The target is dephospho-CoA kinase, with this sequence: MSPIKIALTGGIACGKSNVAQLFENLGTEVISLDELSRQVVVPGSAGLSELVDHFGDSILEADKSLDRKVLREILLDNKANQQLIEDILHPKILEKMQMAIKNSKKSLIIVEIPLLVEKNLAYLFDRAIIIDCNEQNQLKRLIKRENIDKNSAKSLIYTQTSAENRLKLADQLPIDVIENNSEIFELKQKVQNLYQKLINL

The starting nanobody, numbered sequentially along its chain, is: EVQLVESGGGLVQPGRSLTLSCAASGYLSSDFVMGWYRQAPGKQRELVAAIKDGRTLYVDSVKGRFTISRDNAKNSIYLQMNSLRPEDTALYYCAAFVFLLGEFYDYWGQGTQVTVSS

Backbone model:
Amino acid sequence: MSPIKIALTGGIACGKSNVAQLFENLGTEVISLDELSRQVVVPGSAGLSELVDHFGDSILEADKSLDRKVLREILLDNKANQQLIEDILHPKILEKMQMAIKNSKKSLIIVEIPLLVEKNLAYLFDRAIIIDCNEQNQLKRLIKRENIDKNSAKSLIYTQTSAENRLKLADQLPIDVIENNSEIFELKQKVQNLYQKLINL
Amino acid sequence: EVQLVESGGGLVQPGRSLTLSCAASGYLSSDFVMGWYRQAPGKQRELVAAIKDGRTLYVDSVKGRFTISRDNAKNSIYLQMNSLRPEDTALYYCAAFVFLLGEFYDYWGQGTQVTVSS
């Protein structure tokens, strides 16, 4: 029986990792799409090989790893380069994700996807969990976590879609919202309650 | 490489209006947050306004007076500044922010001076 595929998303610094860990402690399988995206371009991977085939060895560091600065410059040069890079990488990332889901022995699988809305990936999932928090908590947590100034933290927050836009996911699939504005104890209770709902579907 | 060039600064009297422009080079997708920052003499650089996908943010001191807008066809952003006050005097910077390939990047212009004095 295939697991129920659940996307986990939310604003930066709203505690997606804490929620992911709490679900994992309850026996849910959790995978990170960001980690998969890094894996598809390691030395020896098909993703890196195809990028080199299209852009040449200039995208490599001396140790044959991807020179992310050079690839970024190519990506920002024009829309066609961005599209080509995405066309090479997205299918490989999705294939890794789908294989992890296929190999799962759990009834629920959570895929942590910070940019679910921004990248229009909701169609891959049966449900979504949205971690929400107020901007004051986002800012405070980012400044402390990254040891960065307030302006840099605001810039990071504004690279993501708004909380209001995330709630519009309800037009595409069932959603559940966890507000994380309080202490970890309260978050644990919200996760436990949602877990019981999800296993009884 | 993304390069940002500001223009439109100048000397104006209090209560007057001014429009700042920022022309960008390179491909600035809808994933970019773009914005205006300002730095008054002896002070730290501070956010004035930001825009992404039509969503705007303003600091309280400029709400109702300043309007940020973006024209993707011209690869430019604008700051319409109305009802200018002496405390708006500053060097105004255009900035663009994005996550690419899992990493954060920021780009800054050189700034354009706005001076509001009677």
């Amino acid at each position: 029986m295939s697991p129920i595929k659940i996307a986990l998303t939310g604003g930066i610094a709203c505690g997606k990792s804490n929620v992911a860990q709490l679900f994992e402690n309850l026996g849910t399988e959790v995978i990170s799409l960001d980690e998969l995206s890094r894996q598809v371009v390691v030395p020896g991977s098909a993703g890196l090989s195809e990028l080199v085939d299209h852009f040449g060895d200039s995208i490599l560091e001396a140790d044959k790893s991807l020179d992310r600065k050079v690839l970024r410059e190519i990506l920002l040069d024009n829309k066609a380069n961005q599209q080509l890079i995405e066309d090479i990488l997205h299918p490989k990332i999705l294939e890794k994700m789908q294989m992890a889901i296929k190999n799962s022995k759990k009834s629920l699988i959570i895929v942590e996807i910070p940019l679910l809305v921004e990248k229009n990936l909701a169609y891959l999932f049966d449900r979504a969990i949205i971690i929400d928090c107020n901007e004051q908590n986002q800012l405070k947590r980012l400044i402390k976590r990254e040891n960065i100034d307030k302006n840099s933290a605001k810039s990071l927050i504004y690279t993501q879609t708004s909380a209001e836009n995330r709630l519009k996911l309800a037009d595409q699939l069932p959603i559940d919202v966890i507000e994380n504005n309080s202490e970890i104890f309260e978050l644990k209770q919200k996760v436990q309650n949602l877990y019981q709902k999800l296993i009884n579907l | 490489e993304v390069q940002l060039v500001e223009s439109g600064g100048g000397l104006v009297q209090p209560g007057r209006s001014l429009t700042l422009s920022c022309a960008a080079s390179g491909y600035l997708s809808s994933d970019f947050v773009m914005g205006w920052y300002r730095q008054a003499p002896g002070k730290q650089r501070e956010l004035v306004a930001a825009i992404k996908d039509g969503r705007t943010l303003y600091v309280d001191s400029v709400k109702g007076r300043f309007t940020i807008s973006r024209d993707n066809a011209k690869n430019s952003i604008y700051l319409q500044m109305n009802s200018l006050r002496p405390e708006d005097t500053a060097l105004y910077y255009c900035a663009a922010f994005v996550f690419l390939l899992g990493e954060f990047y920021d780009y800054w212009g050189q700034g354009t001076q706005v001076t509001v004095s009677s």

All the structures and binding effects described here are computed predictions rather than measurements.

We begin with one replacement in the binder's CDR2, Leu57 to Tyr, and the predicted outcome is better binding. With leucine, the nanobody has no reliable placement on the target. With tyrosine it has one, and the new ring rests against the target's Tyr158. Contact between these aromatic side chains plausibly helps to anchor the loop. This variant becomes the baseline, the best design so far, on which we build and against which we compare.

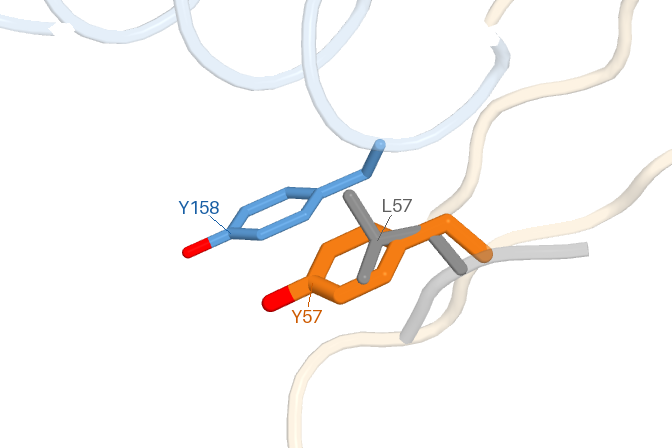
Leu57 to Tyr, with the old side chain in gray, the new one in orange and the target's Tyr158 in blue. Dashes in these pictures mark polar contacts in a single prediction; the text counts only contacts that most of the models share.

Introduced into CDR3, Tyr107 to Glu gives a predicted affinity that is badly compromised. The tyrosine only grazes the target's Arg72 and Leu76, yet with glutamate the binder can no longer be placed with confidence. An acid near an arginine sounds attractive, but such light contacts tell us little about why it fares so poorly. We keep Tyr107.

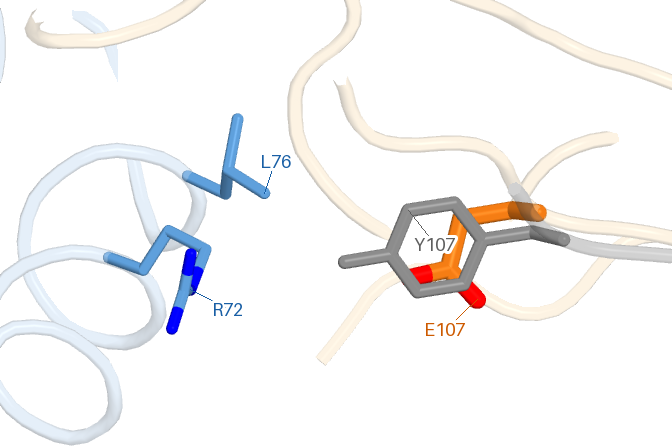
Tyr107 to Glu, beside the target's Arg72 and Leu76.

Now take Gly102 to Asp, also in CDR3: probably tighter than the baseline, by prediction. Glycine makes no lasting contact, whereas aspartate forms a salt bridge with the target's Arg38. It also lies against the target's Asp34, a like charge, and the binder's Leu47 loses touch with target Ser155. A polar side chain that reaches this helix apparently outweighs those costs, and Asp102 is carried forward.

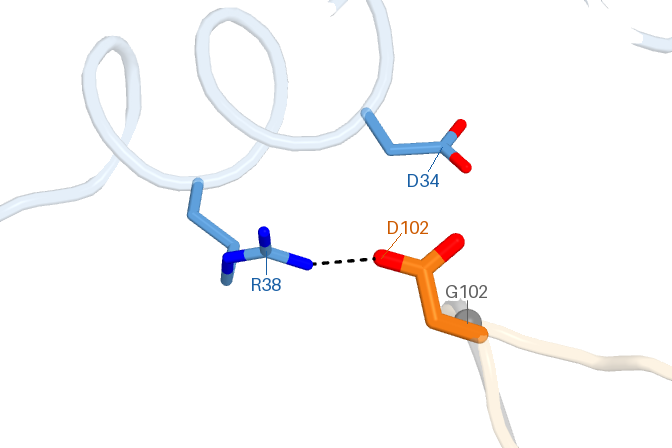
Gly102 to Asp, with the target's Asp34 and Arg38.

Two replacements come together next, Val33 to Lys in CDR1 and Leu100 to Phe in CDR3, and computed binding improves. Valine sits against the target's Ser155 and Leu156, while lysine hydrogen-bonds to Ser155. Leucine touches the target's Arg72 and Leu76, while the larger phenylalanine settles among Leu71, Arg72, Leu75 and Ile85, a mostly hydrophobic patch well suited to a ring.

The whole binder shifts as well. Its Asp31 gains a salt bridge to target Lys119, and its Tyr57 a hydrogen bond to target Asn151. Meanwhile its Tyr37 leaves target Asn151 and Ser155, and its Tyr27 stops packing against target Leu76. We cannot divide the credit between the replacements, and both enter the baseline.

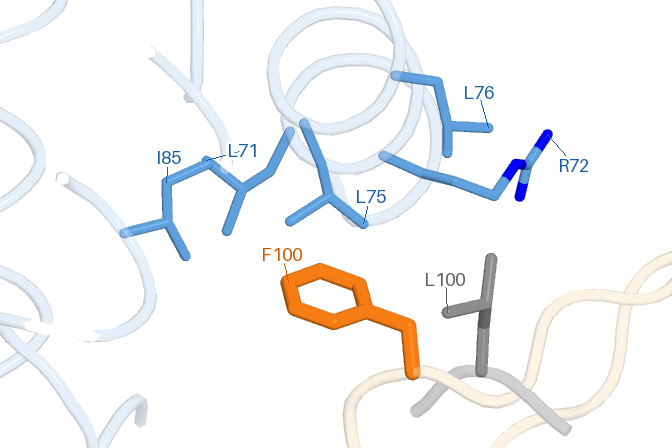
Leu100 to Phe, among the target's Leu71, Arg72, Leu75, Leu76 and Ile85.

Made together, Tyr27 to Phe in CDR1 and Tyr57 back to Leu give a much lower predicted affinity. In the baseline, Tyr27 lies along the target's Asn78, Lys79 and Gln82, and Tyr57 along its Asn151, Lys154, Ser155 and Tyr158. The variant has no dependable binding position. Since the starting design also has Leu57 and the same difficulty, that replacement is the natural suspect, though Phe27 may contribute. Both tyrosines stay.

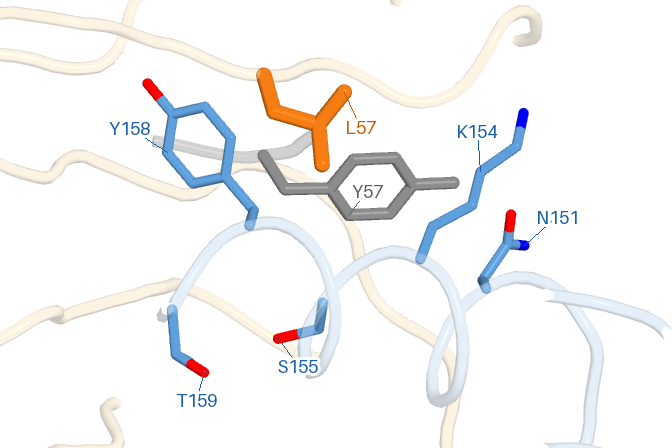
Tyr57 to Leu, with the target's Asn151, Lys154, Ser155, Tyr158 and Thr159.

Consider Phe32 to Ser in CDR1 with Ala50 to Asn in CDR2: expected to be far looser than the baseline. Phe32 leans on the target's Leu76, and Ala50 just brushes its Ser155 and Thr159. After the replacements, the binder's placement becomes uncertain. Serine may give up useful hydrophobic surface, or asparagine may crowd a small space. Neither is kept.

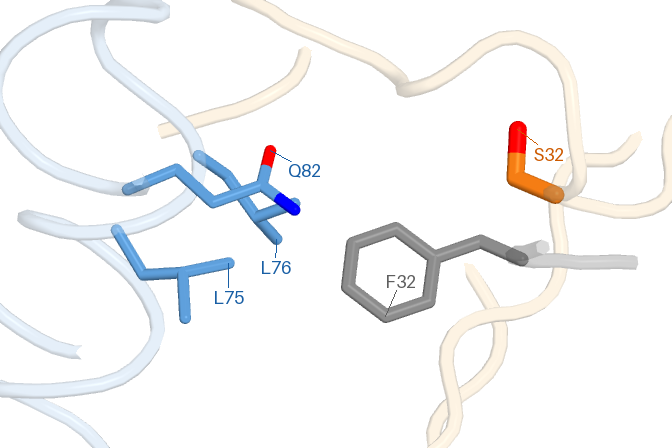
Phe32 to Ser, near the target's Leu75, Leu76 and Gln82.

We change Leu28 to Ile in CDR1 and Tyr105 to Thr in CDR3, and the modelled result is an improvement. Leu28 hardly reaches the target's Leu76, and isoleucine has no regular partner. Threonine keeps the tyrosine's contact with target Arg72 and adds a hydrogen bond to it.

Elsewhere, the binder's Tyr107 and the backbone of its Val2 gain hydrogen bonds to target Glu73. Its Val98 meets target Arg72, while its Phe32 leaves target Leu76. The richer polar network could explain the gain, although neither replacement is tested alone. Both join the baseline.

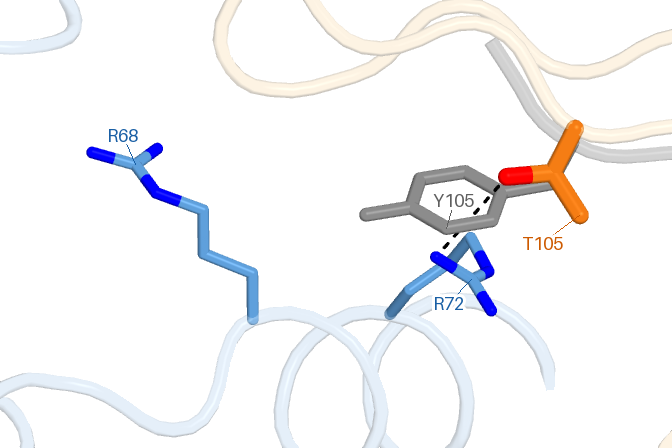
Tyr105 to Thr, with the target's Arg68 and Arg72.

Putting Gly26 to Val in CDR1 alongside Lys52 to Tyr in CDR2 sharply reduces predicted affinity. Glycine skims the target's Leu76 and Asp77, and valine presses on Leu76. Position 52 touches target Thr159 either way. The cost may lie farther off: the binder's Asp31 now sits near the like charge of target Glu86, and its Val2, Tyr57 and Leu101 lose contacts with target Glu73, Asn151 and Arg68, respectively. The baseline stands.

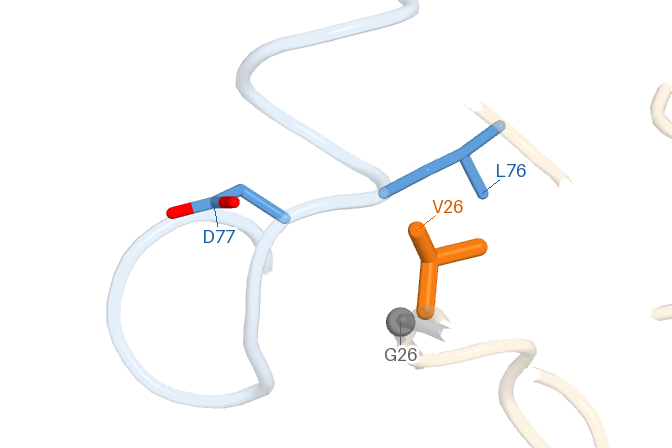
Gly26 to Val, beside the target's Leu76 and Asp77.

Next is Arg55 to Thr in CDR2: predicted to be much looser than the baseline. The long arginine lies along the target's Thr159, Gln160 and Thr161, hydrogen-bonding to the backbone of Thr159 and Gln160. Threonine holds none of this, presumably because it is too short. Other contacts go too, including the salt bridge from binder Asp31 to target Lys119. We retain the arginine.

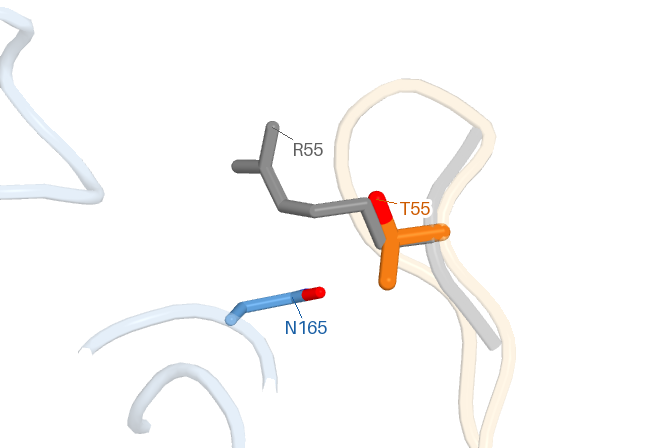
Arg55 to Thr, with the old binder laid onto the new pose and the target's Asn165 drawn.

Another variant pairs Tyr27 to Ile with Phe99 to Trp in CDR3. The outcome is a steep decline in computed binding. Isoleucine preserves the backbone hydrogen bond to the target's Leu76 and still touches Asn78 and Lys79, but misses Gln82. Phe99 has only a glancing contact with target Asp34, and tryptophan finds no steady partner. The binder's Leu101 also stops resting on target Arg68. Either replacement could be responsible, and both are dropped.

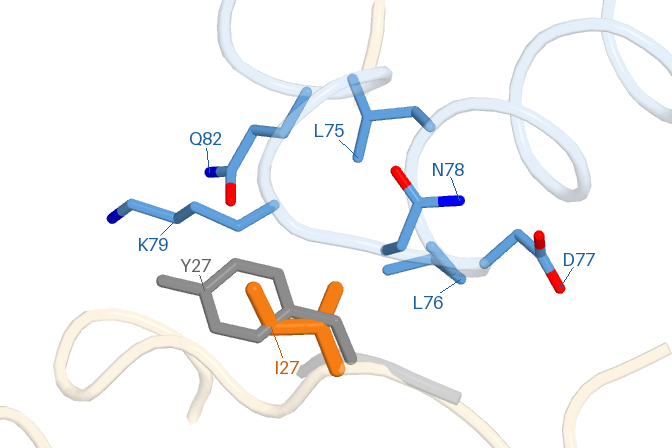
Tyr27 to Ile, with the target's Leu75 through Lys79 and Gln82.

On its own, Tyr107 to Asp leaves predicted affinity severely compromised. In this baseline, the tyrosine hydrogen-bonds to the target's Arg72 and Glu73 and covers Leu76. Aspartate trades all that for a salt bridge to Arg72. The binder's Val2 loses its bond to Glu73, although its Phe32 regains Leu76. Charge pairing seems a poor substitute for a ring that offers both packing and hydrogen bonding, so Tyr107 remains.

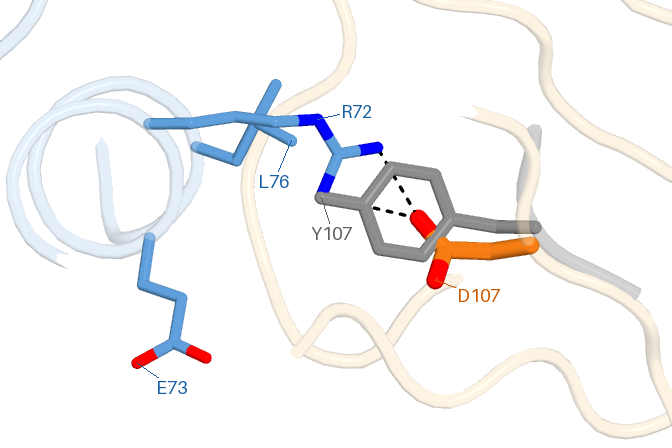
Tyr107 to Asp, with the target's Arg72, Glu73 and Leu76.

Now look at Ser29 to Thr in CDR1 with Val98 to Met in CDR3: far looser than the baseline, as modelled. Position 29 still only brushes the target's Gln82, and position 98 still meets its Arg72 and Leu76, so the local contacts do not explain the result. Binder Val2 loses its bond to target Glu73, and binder Asp102 its packing against target Arg38, which hints at a wider disturbance. We keep neither replacement.

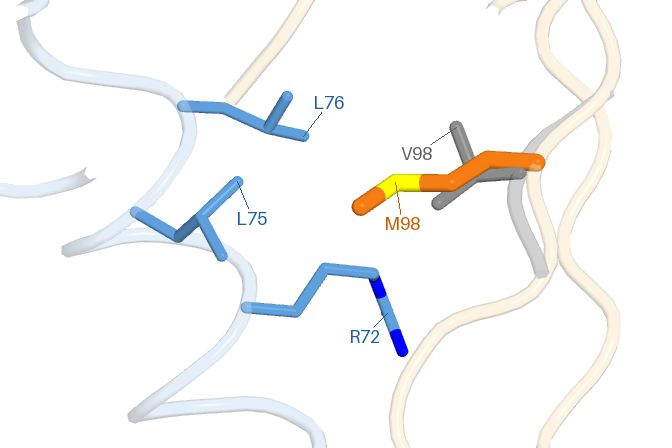
Val98 to Met, near the target's Arg72, Leu75 and Leu76.

We return to the binder's position 102, changing Asp102 to Asn, and predicted binding is essentially unchanged. The salt bridge to the target's Arg38 disappears, but so does the like charge beside its Asp34, and asparagine hydrogen-bonds to the Asp34 backbone. These effects may roughly cancel, which suggests that a polar contact here need not be a charged one. The baseline keeps aspartate.

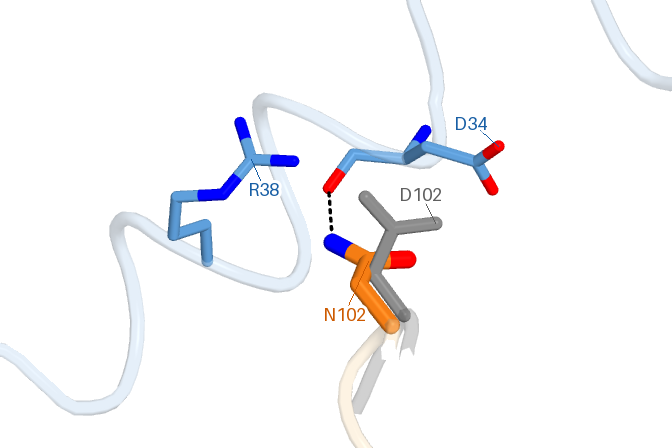
Asp102 to Asn, beside the target's Asp34 and Arg38.

Introduced as a pair, Ile51 to Tyr in CDR2 and Tyr107 to Asn give a greatly weakened computed affinity. Position 51 makes no sustained target contact in either form. Asparagine at 107 lets go of the target's Arg72, Glu73 and Leu76, and binder Val2 again loses its bond to Glu73. That fits the other replacements of Tyr107, though a bulky Tyr51 might also strain the nanobody itself. The variant is set aside.

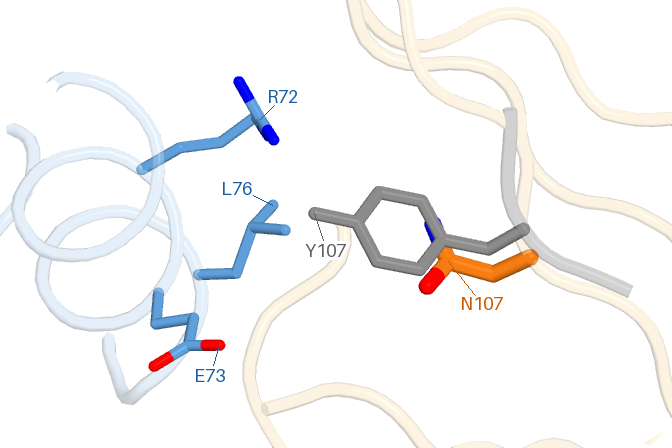
Tyr107 to Asn, with the target's Arg72, Glu73 and Leu76.

Take Tyr27 to Phe together with Phe100 back to Leu: expected to bind much more loosely than the baseline. Phenylalanine at 27 keeps the tyrosine's contacts. Leucine at 100 still touches the target's Leu71 and Arg72 but falls short of Leu75 and Ile85, and the bond from binder Val2 to target Glu73 is lost. An underfilled hydrophobic patch is the likelier cause, although the missing hydroxyl at 27 may matter too. The baseline is unchanged.

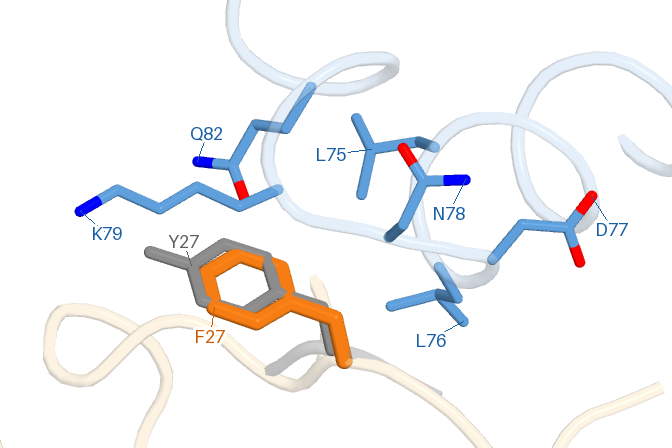
Tyr27 to Phe, along the target's Leu75 through Lys79 and Gln82.

A single replacement is made in CDR2, Val59 to Ile, and modelled binding stays about the same. Both side chains rest against the target's Asn151. The extra carbon seems to be accommodated without adding anything useful, and we continue with valine.

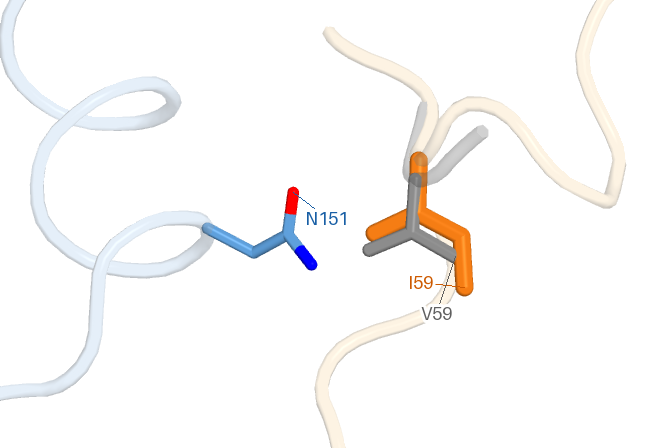
Val59 to Ile, beside the target's Asn151.

Within CDR1, Tyr27 to Asn and Asp31 to Tyr give a predicted affinity far below the baseline's. Asparagine keeps the backbone bond to the target's Leu76 and the contacts with Asn78 and Lys79, but loses Gln82. Tyrosine at 31 gives up the salt bridge to target Lys119, instead touching Leu75 and Gln82 and hydrogen-bonding to Glu86. The new contacts apparently do not repay the losses, though we cannot say which loss matters more. Neither replacement is adopted.

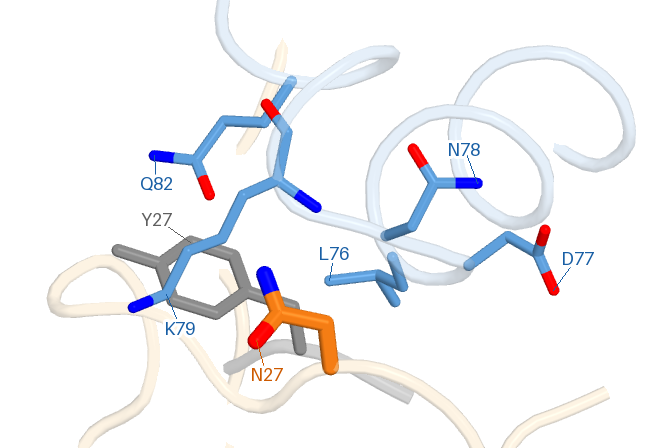
Tyr27 to Asn, with the target's Leu76 through Lys79 and Gln82.

Consider Tyr57 to Gln: predicted to be far looser than the baseline. Tyrosine hydrogen-bonds to the target's Asn151 and spreads across Lys154, Ser155 and Tyr158, whereas glutamine scarcely reaches Tyr158. Binder Phe104 picks up target Leu156, but binder Asp31 and Arg55 lose their holds on target Lys119 and Thr159. Since leucine also fares poorly here, the position seems to need more than polarity or hydrophobicity alone. Tyr57 stays.

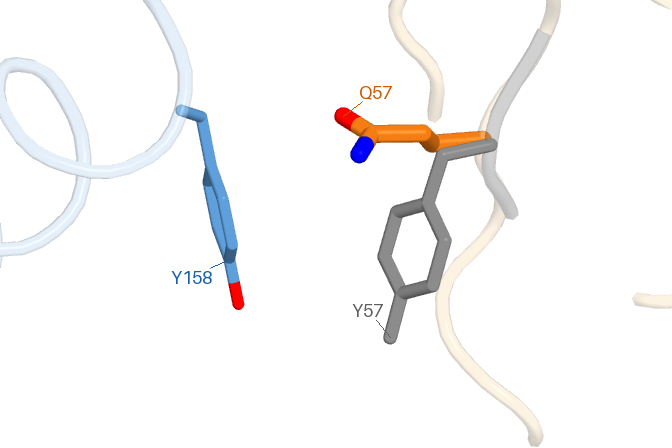
Tyr57 to Gln, with the old binder laid onto the new pose and the target's Tyr158 drawn.

The best design overall therefore carries Leu28 to Ile, Val33 to Lys, Leu57 to Tyr, Leu100 to Phe, Gly102 to Asp and Tyr105 to Thr. It is predicted to bind far better than the start, and its interface is modelled with confidence.

Its sequence is: EVQLVESGGGLVQPGRSLTLSCAASGYISSDFKMGWYRQAPGKQRELVAAIKDGRTYYVDSVKGRFTISRDNAKNSIYLQMNSLRPEDTALYYCAAFVFFLDEFTDYWGQGTQVTVSS

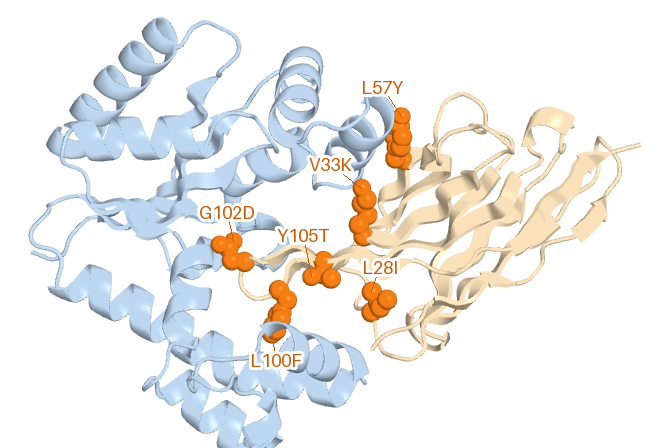
The whole final complex, with the target in pale blue, the binder in pale orange and the side chains that differ from the start as orange spheres.

So what does this target want from a binder? Along the target's stretch from Asn151 to Thr161, the predictions favor tyrosine at binder position 57, lying across the helix, and a long hydrogen-bond donor, arginine, at 55. Around the target's Arg72, Glu73 and Leu76, they favor tyrosine at 107. Near its Asp34 and Arg38, they favor a small polar residue at 102, with aspartate and asparagine about equal. Binder position 59 accepts valine or isoleucine.

Paired replacements support the other preferences less directly: phenylalanine at binder position 100 to fill the hydrophobic patch, tyrosine at 27 to reach target Gln82, aspartate at 31 facing target Lys119, and Lys33 and Thr105 for hydrogen bonding. The predictions argue against shortening the binder's Arg55 or giving up the rings at 57 and 107, even when an acid at 107 offers a salt bridge in exchange.